Annotated walk-through: a nanobody against a Tumebacillus cytosolic protein

The target is a cytosolic protein from the bacterium Tumebacillus; the sequence used may be only one domain of it.

Target sequence: MPRHIYNESYEECRSRFVTLVTDYCQYDLVVNYTSHFYGKALILHVQTKRFGVFDIHEVRDLQLLCDKLGIANLEDAQIVSDYLEDVMPTVYKTHEI

The binder is a nanobody, a single antibody domain of 121 residues. It meets its target mainly through three loops, CDR1, CDR2 and CDR3, held on a framework.

Starting binder sequence: QVQLVESGGGLVQAGGSLRLSCAASGRIRKIRAAGWFRQAPGKEREFVAVVLWIDGDADYAHSVKGRFTISRDNAKNTVYLQMNSLKPEDTAVYYCAVDAKDIDGKSGVYWGQGTQVTVSS

In silico complex, binder last:
Amino acid sequence: MPRHIYNESYEECRSRFVTLVTDYCQYDLVVNYTSHFYGKALILHVQTKRFGVFDIHEVRDLQLLCDKLGIANLEDAQIVSDYLEDVMPTVYKTHEI
Amino acid sequence: QVQLVESGGGLVQAGGSLRLSCAASGRIRKIRAAGWFRQAPGKEREFVAVVLWIDGDADYAHSVKGRFTISRDNAKNTVYLQMNSLKPEDTAVYYCAVDAKDIDGKSGVYWGQGTQVTVSS
């Protein structure tokens, strides 16, 4: 192994790719259901190249979504939040119903 | 209050099929996901299948992949498990679970009482 690798692992996981279109802009989002973030999902906003690690409570925080993902306004953040809540139930992908 | 009613269990010969249903009723604003779990005597409850409500995307335990199909009917708030090519090791109590937001905006996971599936040799 190269001497600069402190830690390395492999995970097979699912990613969800979605395009949301609002009155103001288009949002290409990637939701990655990884185990590496202790039950939080990795969410990427392609247009802004910003990402964050979110749980279900954090995706409900509209200002946090704007700050972390670069969402244009609170109206759009509400649309993104509603979508993220629908694709991040606690049972899906972690198999914890 | 949300209530789940499971049905469709029973006794079946190996190689046979069963279809489980789970109807959610009560004060539901929306369902986000639903799944099936099972528990054989003396064993831990294990995951079987899950379906996301918004688009019907599904995932399965390795042991049932290709034999079982989960689906849902949005209009009826009902989740189904089609079980084909059943084996004796599929014998268990099958539990429905639903991740839902109630009319008060509270989110939670609700469990059914379970339905027995017995697969004989």

The site on the target combines several kinds of surface. Arg14, Arg16 and Arg60 offer positive charge, Glu85 and Asp86 negative charge. Ile56, Val87, Pro89, Val91 and Ile97 are greasy, while His57, Tyr83, Thr90, Tyr92 and His95 can both pack and hydrogen-bond. Everything below is computed, structures and outcomes alike: the rankings come from a model's own scoring of the interface, and nothing has been measured. The starting binder has no reliably predicted pose, so its contacts cannot be read. Each candidate alters the current lead, and replaces it only if predicted to be better.

1. The first candidate carries D57L, in CDR2. It is level with the current lead by the score, so the starting binder remains the lead. Leucine trades a negative charge for a greasy side chain, and the model places it against the target's Arg14. An acid would be expected to suit an arginine better, but the lead's pose is too uncertain for a direct comparison.

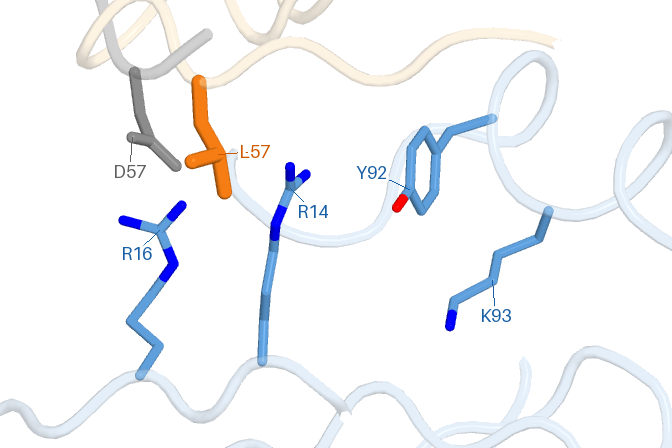
D57L in close-up, with the old side chain gray, the new one orange and the target's Arg14, Arg16, Tyr92 and Lys93 blue. Throughout, dashed lines are the polar contacts of just the one model drawn; some don't hold up in repeat predictions, and the text doesn't count them.

2. Next comes D55E + D57S, both in CDR2. This candidate is inferior by the score and is dropped. D55E keeps the negative charge on a longer side chain; D57S removes a charge and leaves a small polar group. Neither version has a dependable pose, so the contacts do not explain the result or separate the two substitutions.

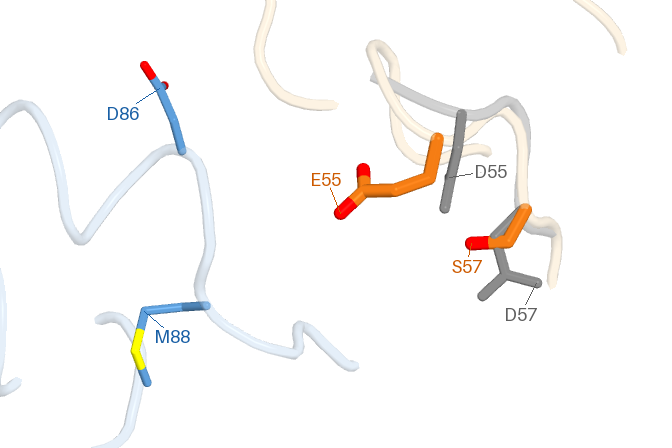
D55E and D57S near the target's Asp86 and Met88, with the old binder laid onto the new pose.

3. R32L + D99Y + V109F changes CDR1 once and CDR3 twice. In silico, the candidate underperforms the current lead, which stays. Two charged residues give way to a greasy and an aromatic one, and Val109 becomes a bulkier phenylalanine. With no settled pose before or after, the cause cannot be assigned to any one of them.

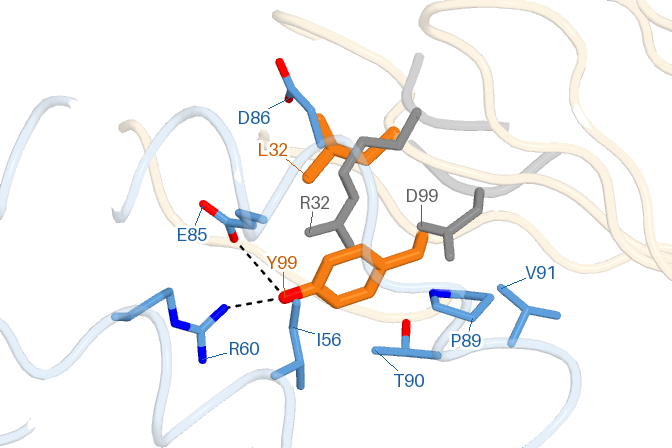
R32L and D99Y, shown with the target's Ile56, Arg60, Glu85, Asp86, Pro89, Thr90 and Val91.

4. V109N makes a single change late in CDR3. The score puts this candidate level with the current lead, and the lead is kept. Asn109 is modelled hydrogen-bonding to the target's Thr90 and lying against Val91. A polar side chain can satisfy a threonine, yet perhaps gives up greasy contact that valine could offer; that is only an inference, since valine's own contacts are unresolved here.

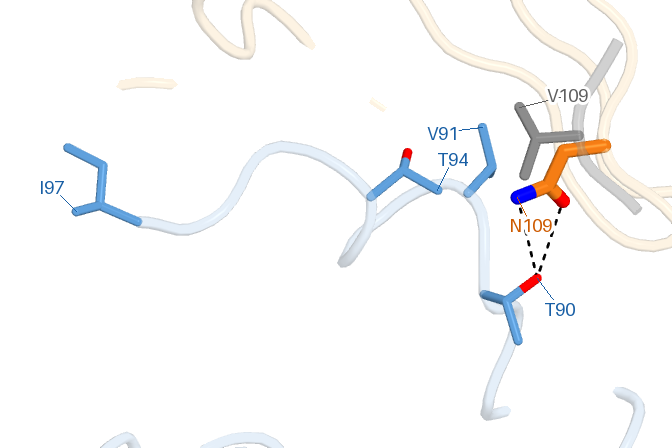
V109N beside the target's Thr90, Val91, Thr94 and Ile97.

5. V50I, at the start of CDR2, adds just one carbon. The candidate neither outperforms nor underperforms the current lead, and is not carried forward. Ile50 rests on the target's Val91 and Tyr92. Both residues are greasy and similar in size, which may be why the prediction hardly distinguishes them.

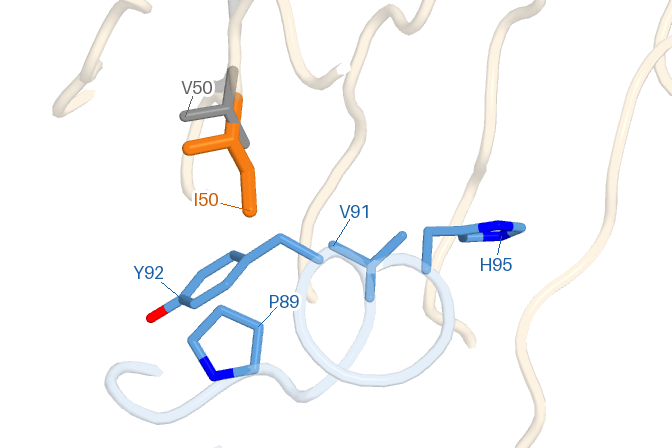
V50I facing the target's Pro89, Val91, Tyr92 and His95.

6. R32N + V109L pairs a CDR1 substitution with one in CDR3. By the score it is inferior, and the lead is unchanged. Asparagine removes the positive charge at 32, while leucine keeps 109 greasy but larger. The pose is unsettled on both sides of the comparison, so the two effects cannot be told apart.

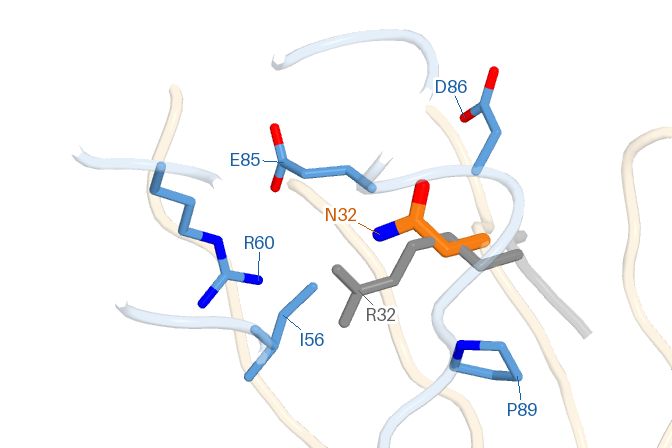
R32N with the target's Ile56, Arg60, Glu85, Asp86 and Pro89.

7. I54T + D57G + D59E places three substitutions in CDR2. The candidate underperforms in silico and is set aside. Threonine is smaller and more polar than isoleucine, glycine strips away the side chain at 57, and glutamate lengthens the acid at 59. The model offers no trustworthy contacts to say which matters.

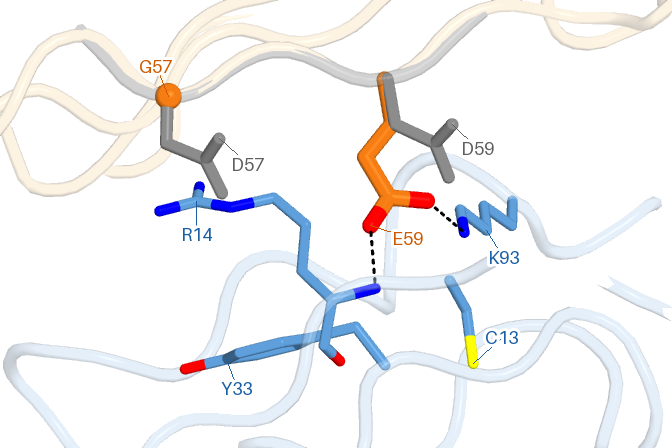
D57G and D59E near the target's Cys13, Arg14, Tyr33 and Lys93, with the old binder laid onto the new pose.

8. With R32G + I54K + D99H, each loop changes once. This candidate, too, is inferior to the current lead by the score. Charge disappears at 32, appears at 54, and the acid at 99 becomes histidine. No contact can be read with confidence, so the result stands without a structural explanation.

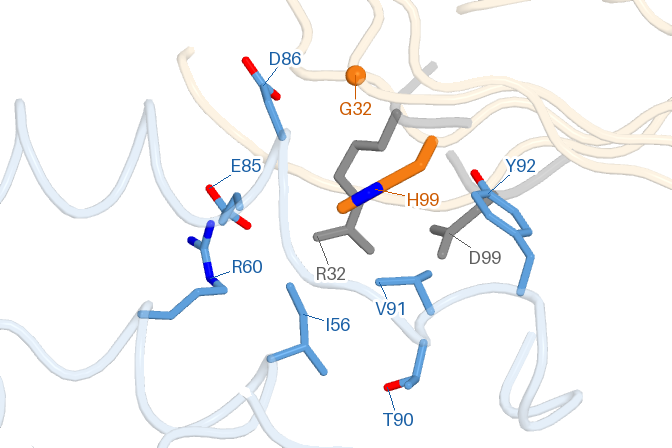
R32G and D99H, drawn with the target's Ile56, Arg60, Glu85, Asp86, Thr90, Val91 and Tyr92.

9. K101N + V109I alters two CDR3 positions. It underperforms the current lead in silico, and the starting binder is retained. Lysine loses its positive charge to a neutral polar group, whereas isoleucine is a modest enlargement of valine. The uncertain models leave the cause open.

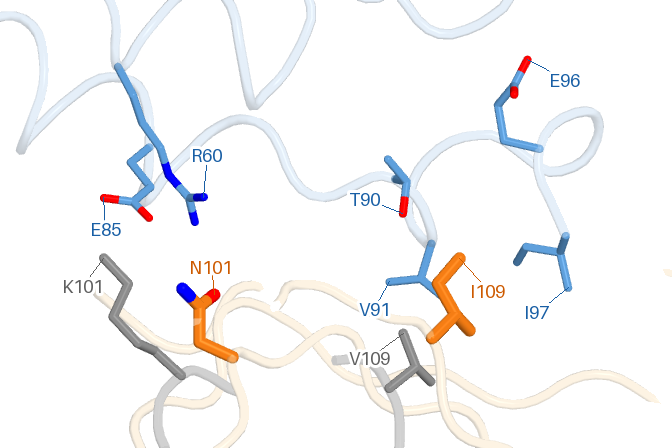
K101N and V109I around the target's Arg60, Glu85, Thr90, Val91, Glu96 and Ile97.

10. L52I + D59L returns to CDR2. The score ranks the candidate as inferior, so nothing is carried forward. L52I only reshapes a greasy side chain, while D59L swaps an acid for one. The second is the larger chemical change, but without a reliable pose or separate tests neither can be blamed.

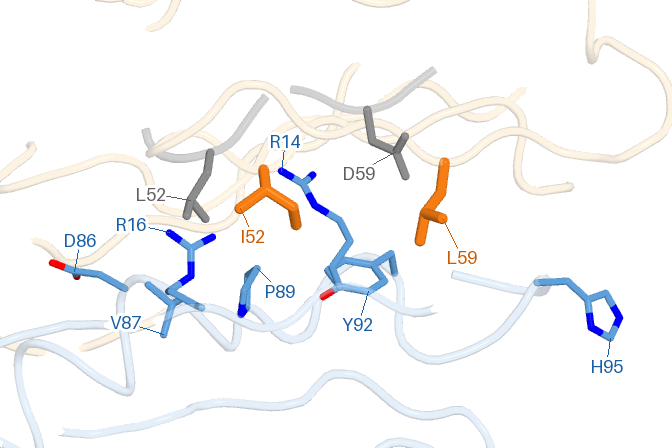
L52I and D59L with the target's Arg14, Arg16, Asp86, Val87, Pro89, Tyr92 and His95.

11. A58R puts a long, positively charged side chain near the end of CDR2. The candidate is on a par with the current lead by the score, which leaves the lead in place. Its pose is not dependable, and no contact accounts for the lack of change.

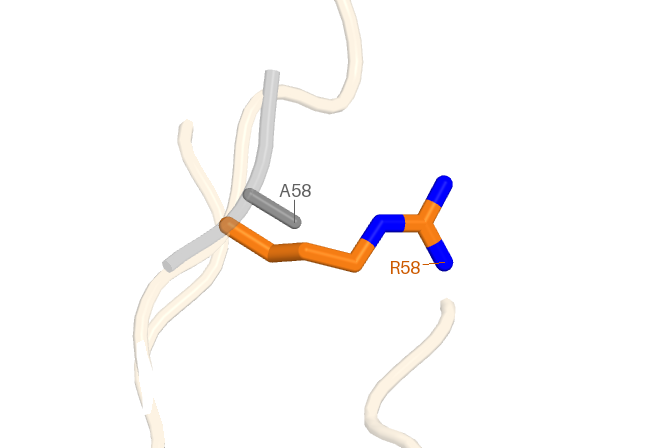
A58R, with no target residue close enough to be drawn.

12. G35P replaces the smallest residue with a rigid one in CDR1. This candidate is inferior by the score and goes no further. Proline may disturb the shape of the loop, since it restricts the backbone where glycine leaves it free. The contacts are unresolved and cannot test that idea.

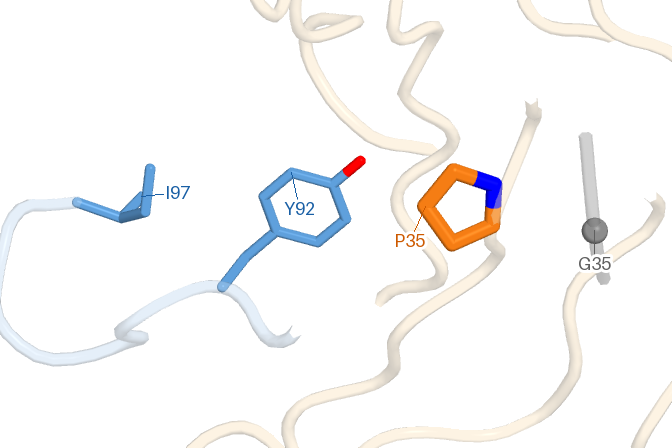
G35P in relation to the target's Tyr92 and Ile97.

13. V50Y + I54T + D59E is another CDR2 set. In silico it underperforms, and the current lead survives. Tyrosine is much bulkier than valine, threonine is more polar than isoleucine, and glutamate extends the acid. The pose remains unclear, so the loss belongs to the set rather than to any one member.

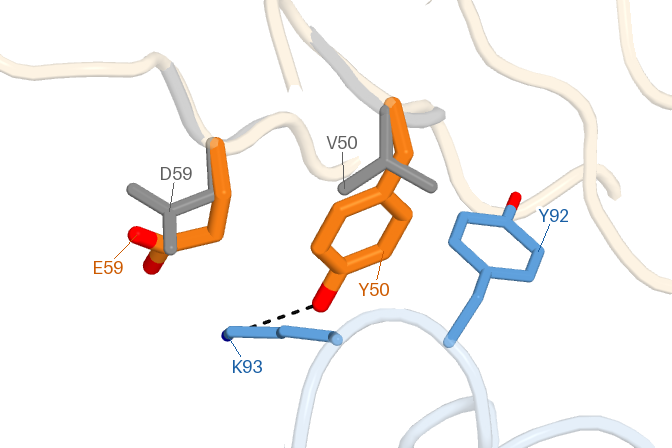
V50Y and D59E by the target's Tyr92 and Lys93, with the old binder laid onto the new pose.

14. D59Q swaps an acid in CDR2 for a neutral, slightly longer amide. The candidate is superior by the score and becomes the current lead, carrying Gln59 forward. The new side chain lies against the target's Tyr92. That contact may contribute, but Asp59 had no reliable pose to compare, so the reason for the gain is uncertain.

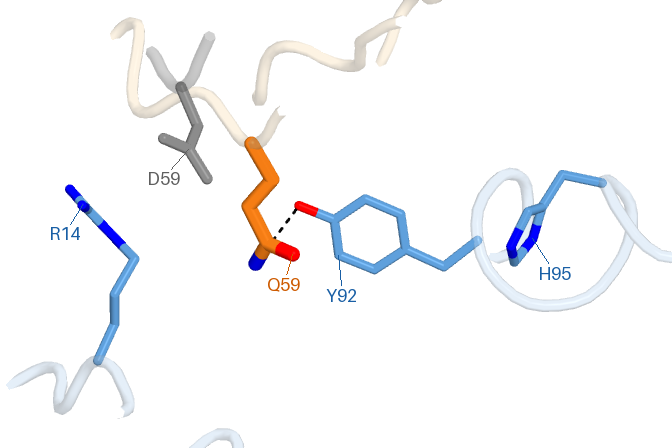
D59Q beside the target's Arg14, Tyr92 and His95.

15. A33G + L52F + S107R, one substitution per loop, is built on the Gln59 lead. The candidate is far inferior by the score, and the lead holds. Before the change, Ala33 touches the target's Pro89, Leu52 packs against Val87 and Pro89, and Ser107 makes only marginal contact with Arg60. Afterwards the pose is no longer dependable. Placing another arginine near Arg60 could be unfavorable, though the three effects are not separated.

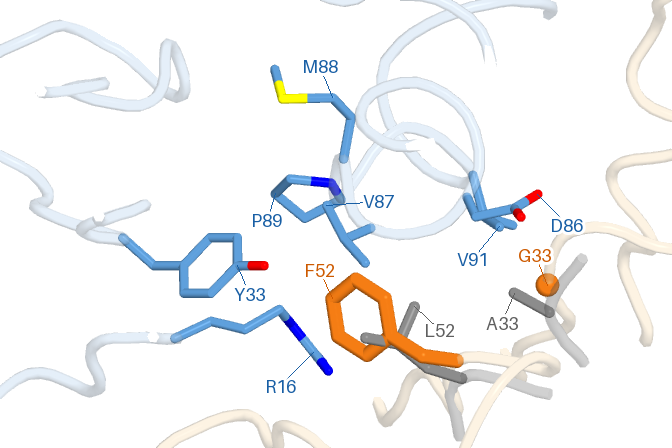
A33G and L52F, with the target's Arg16, Tyr33, Asp86, Val87, Met88, Pro89 and Val91.

16. R32L + I54Y changes CDR1 and CDR2 together. It outperforms the Gln59 binder in silico and becomes the current lead. Arg32 had formed a salt bridge with the target's Glu85 while sitting near the like-charged Arg60; Leu32 instead packs on Pro89. At 54, isoleucine touched only Asp86, whereas tyrosine reaches Tyr83, Asp86 and Val87. The broader aromatic surface plausibly helps, although the pair was not split. One framework contact, Phe37 on Val91, is lost.

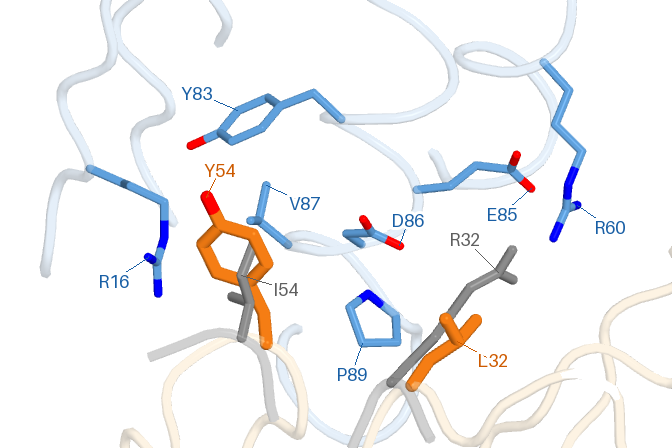
R32L and I54Y against the target's Arg16, Arg60, Tyr83, Glu85, Asp86, Val87 and Pro89.

17. L52W + A58L + D99H modifies two CDR2 positions and one in CDR3. By the score, this candidate is far inferior, and the lead is kept. In that lead, Leu52 packs on the target's Val87, Pro89 and Tyr92, Ala58 has no steady contact, and Asp99 packs on Pro89 and Val91 while its side chain hydrogen-bonds to the backbone of Thr90 and Val91. The new pose is unreliable. Losing the acid at 99 may be costly, but the larger residues at 52 and 58 could also be responsible.

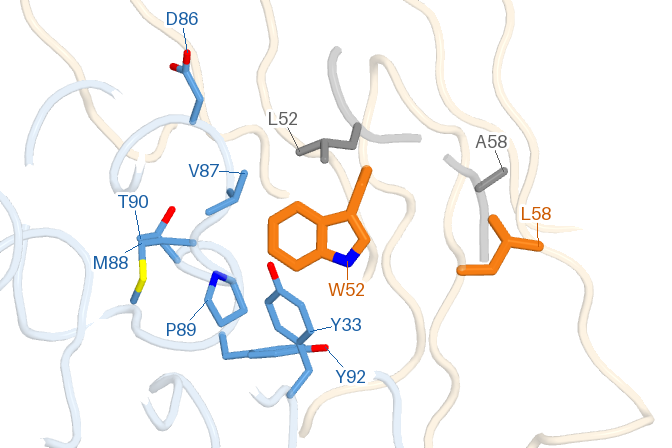
L52W and A58L near the target's Tyr33, Asp86, Val87, Met88, Pro89, Thr90 and Tyr92.

18. Q59D + D99E + S107I restores the original residue at 59 and alters two CDR3 positions. The candidate is superior by the score and replaces the lead. Gln59 had packed on the target's Arg14 and His95; Asp59 packs on and hydrogen-bonds to His95. Glu99 keeps the hydrogen bonds to the backbone of Thr90 and Val91 and adds one to Thr90, perhaps because it is a longer acid. Ile107 gives up serine's hydrogen bond to Arg60 but packs on Ile56, Arg60 and Glu85. Phe37 regains Val91, and Gly105 gains a backbone hydrogen bond to Arg60. No single substitution can claim the gain.

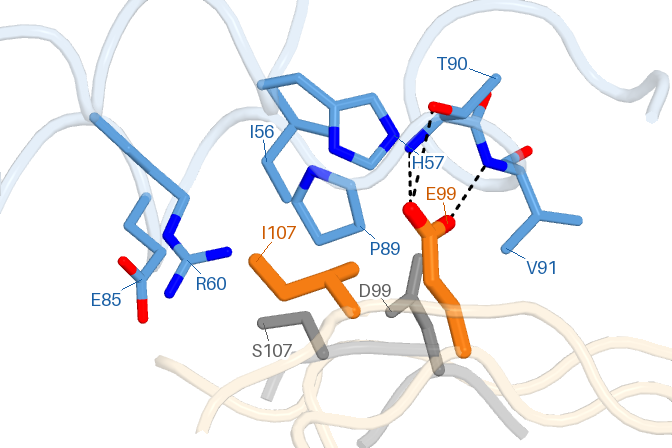
D99E and S107I among the target's Ile56, His57, Arg60, Glu85, Pro89, Thr90 and Val91.

This last candidate is the overall best, far superior to the starting binder by the score and with a confidently predicted interface.

Final binder sequence: QVQLVESGGGLVQAGGSLRLSCAASGRIRKILAAGWFRQAPGKEREFVAVVLWYDGDADYAHSVKGRFTISRDNAKNTVYLQMNSLKPEDTAVYYCAVEAKDIDGKIGVYWGQGTQVTVSS

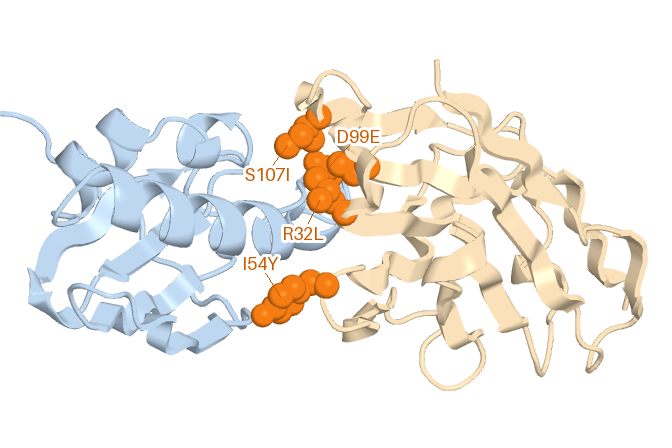
The whole final complex, with the target pale blue, the binder pale orange and the side chains that differ from the start as orange spheres.

What this target wants from a binder, as far as the predictions favor anything, is a greasy center edged with matched charges. Leu32, Ala33 and Leu52 gather on Pro89, with Leu52 also reaching Val87 and Tyr92. Val50 covers Val91 and Tyr92, and Val109 packs on Ile97. Modest greasy side chains look suitable here: V50I changes nothing noticeable, while larger residues at 50, 52 and 109 appear only in losing sets that do not isolate them. Leu32 itself appears in both a losing and a winning set, so its value depends on its partners or remains unproven.

Position 54 appears to favor a broad aromatic, since tyrosine is in a winning pair while threonine and lysine occur only in losing sets. Position 99 favors an acid, with glutamate in the final binder and tyrosine and histidine only in losing combinations. At 107, a greasy isoleucine is preferable to an added arginine beside Arg60, again judging from mixed sets.

Charges should face their opposites. In the final model, Asp55 pairs with Arg16, Asp57 with Arg14, Lys30 with Asp86 and Lys101 with Glu85, although Lys101 also sits near Arg60. D57L alone costs nothing noticeable, so the acid at 57 looks useful rather than essential. Position 59 depends on its surroundings: glutamine helps the starting binder, yet aspartate returns in the best one. Finally, the predictions favor leaving Gly35 alone and avoiding several bulky changes at once in the central loops.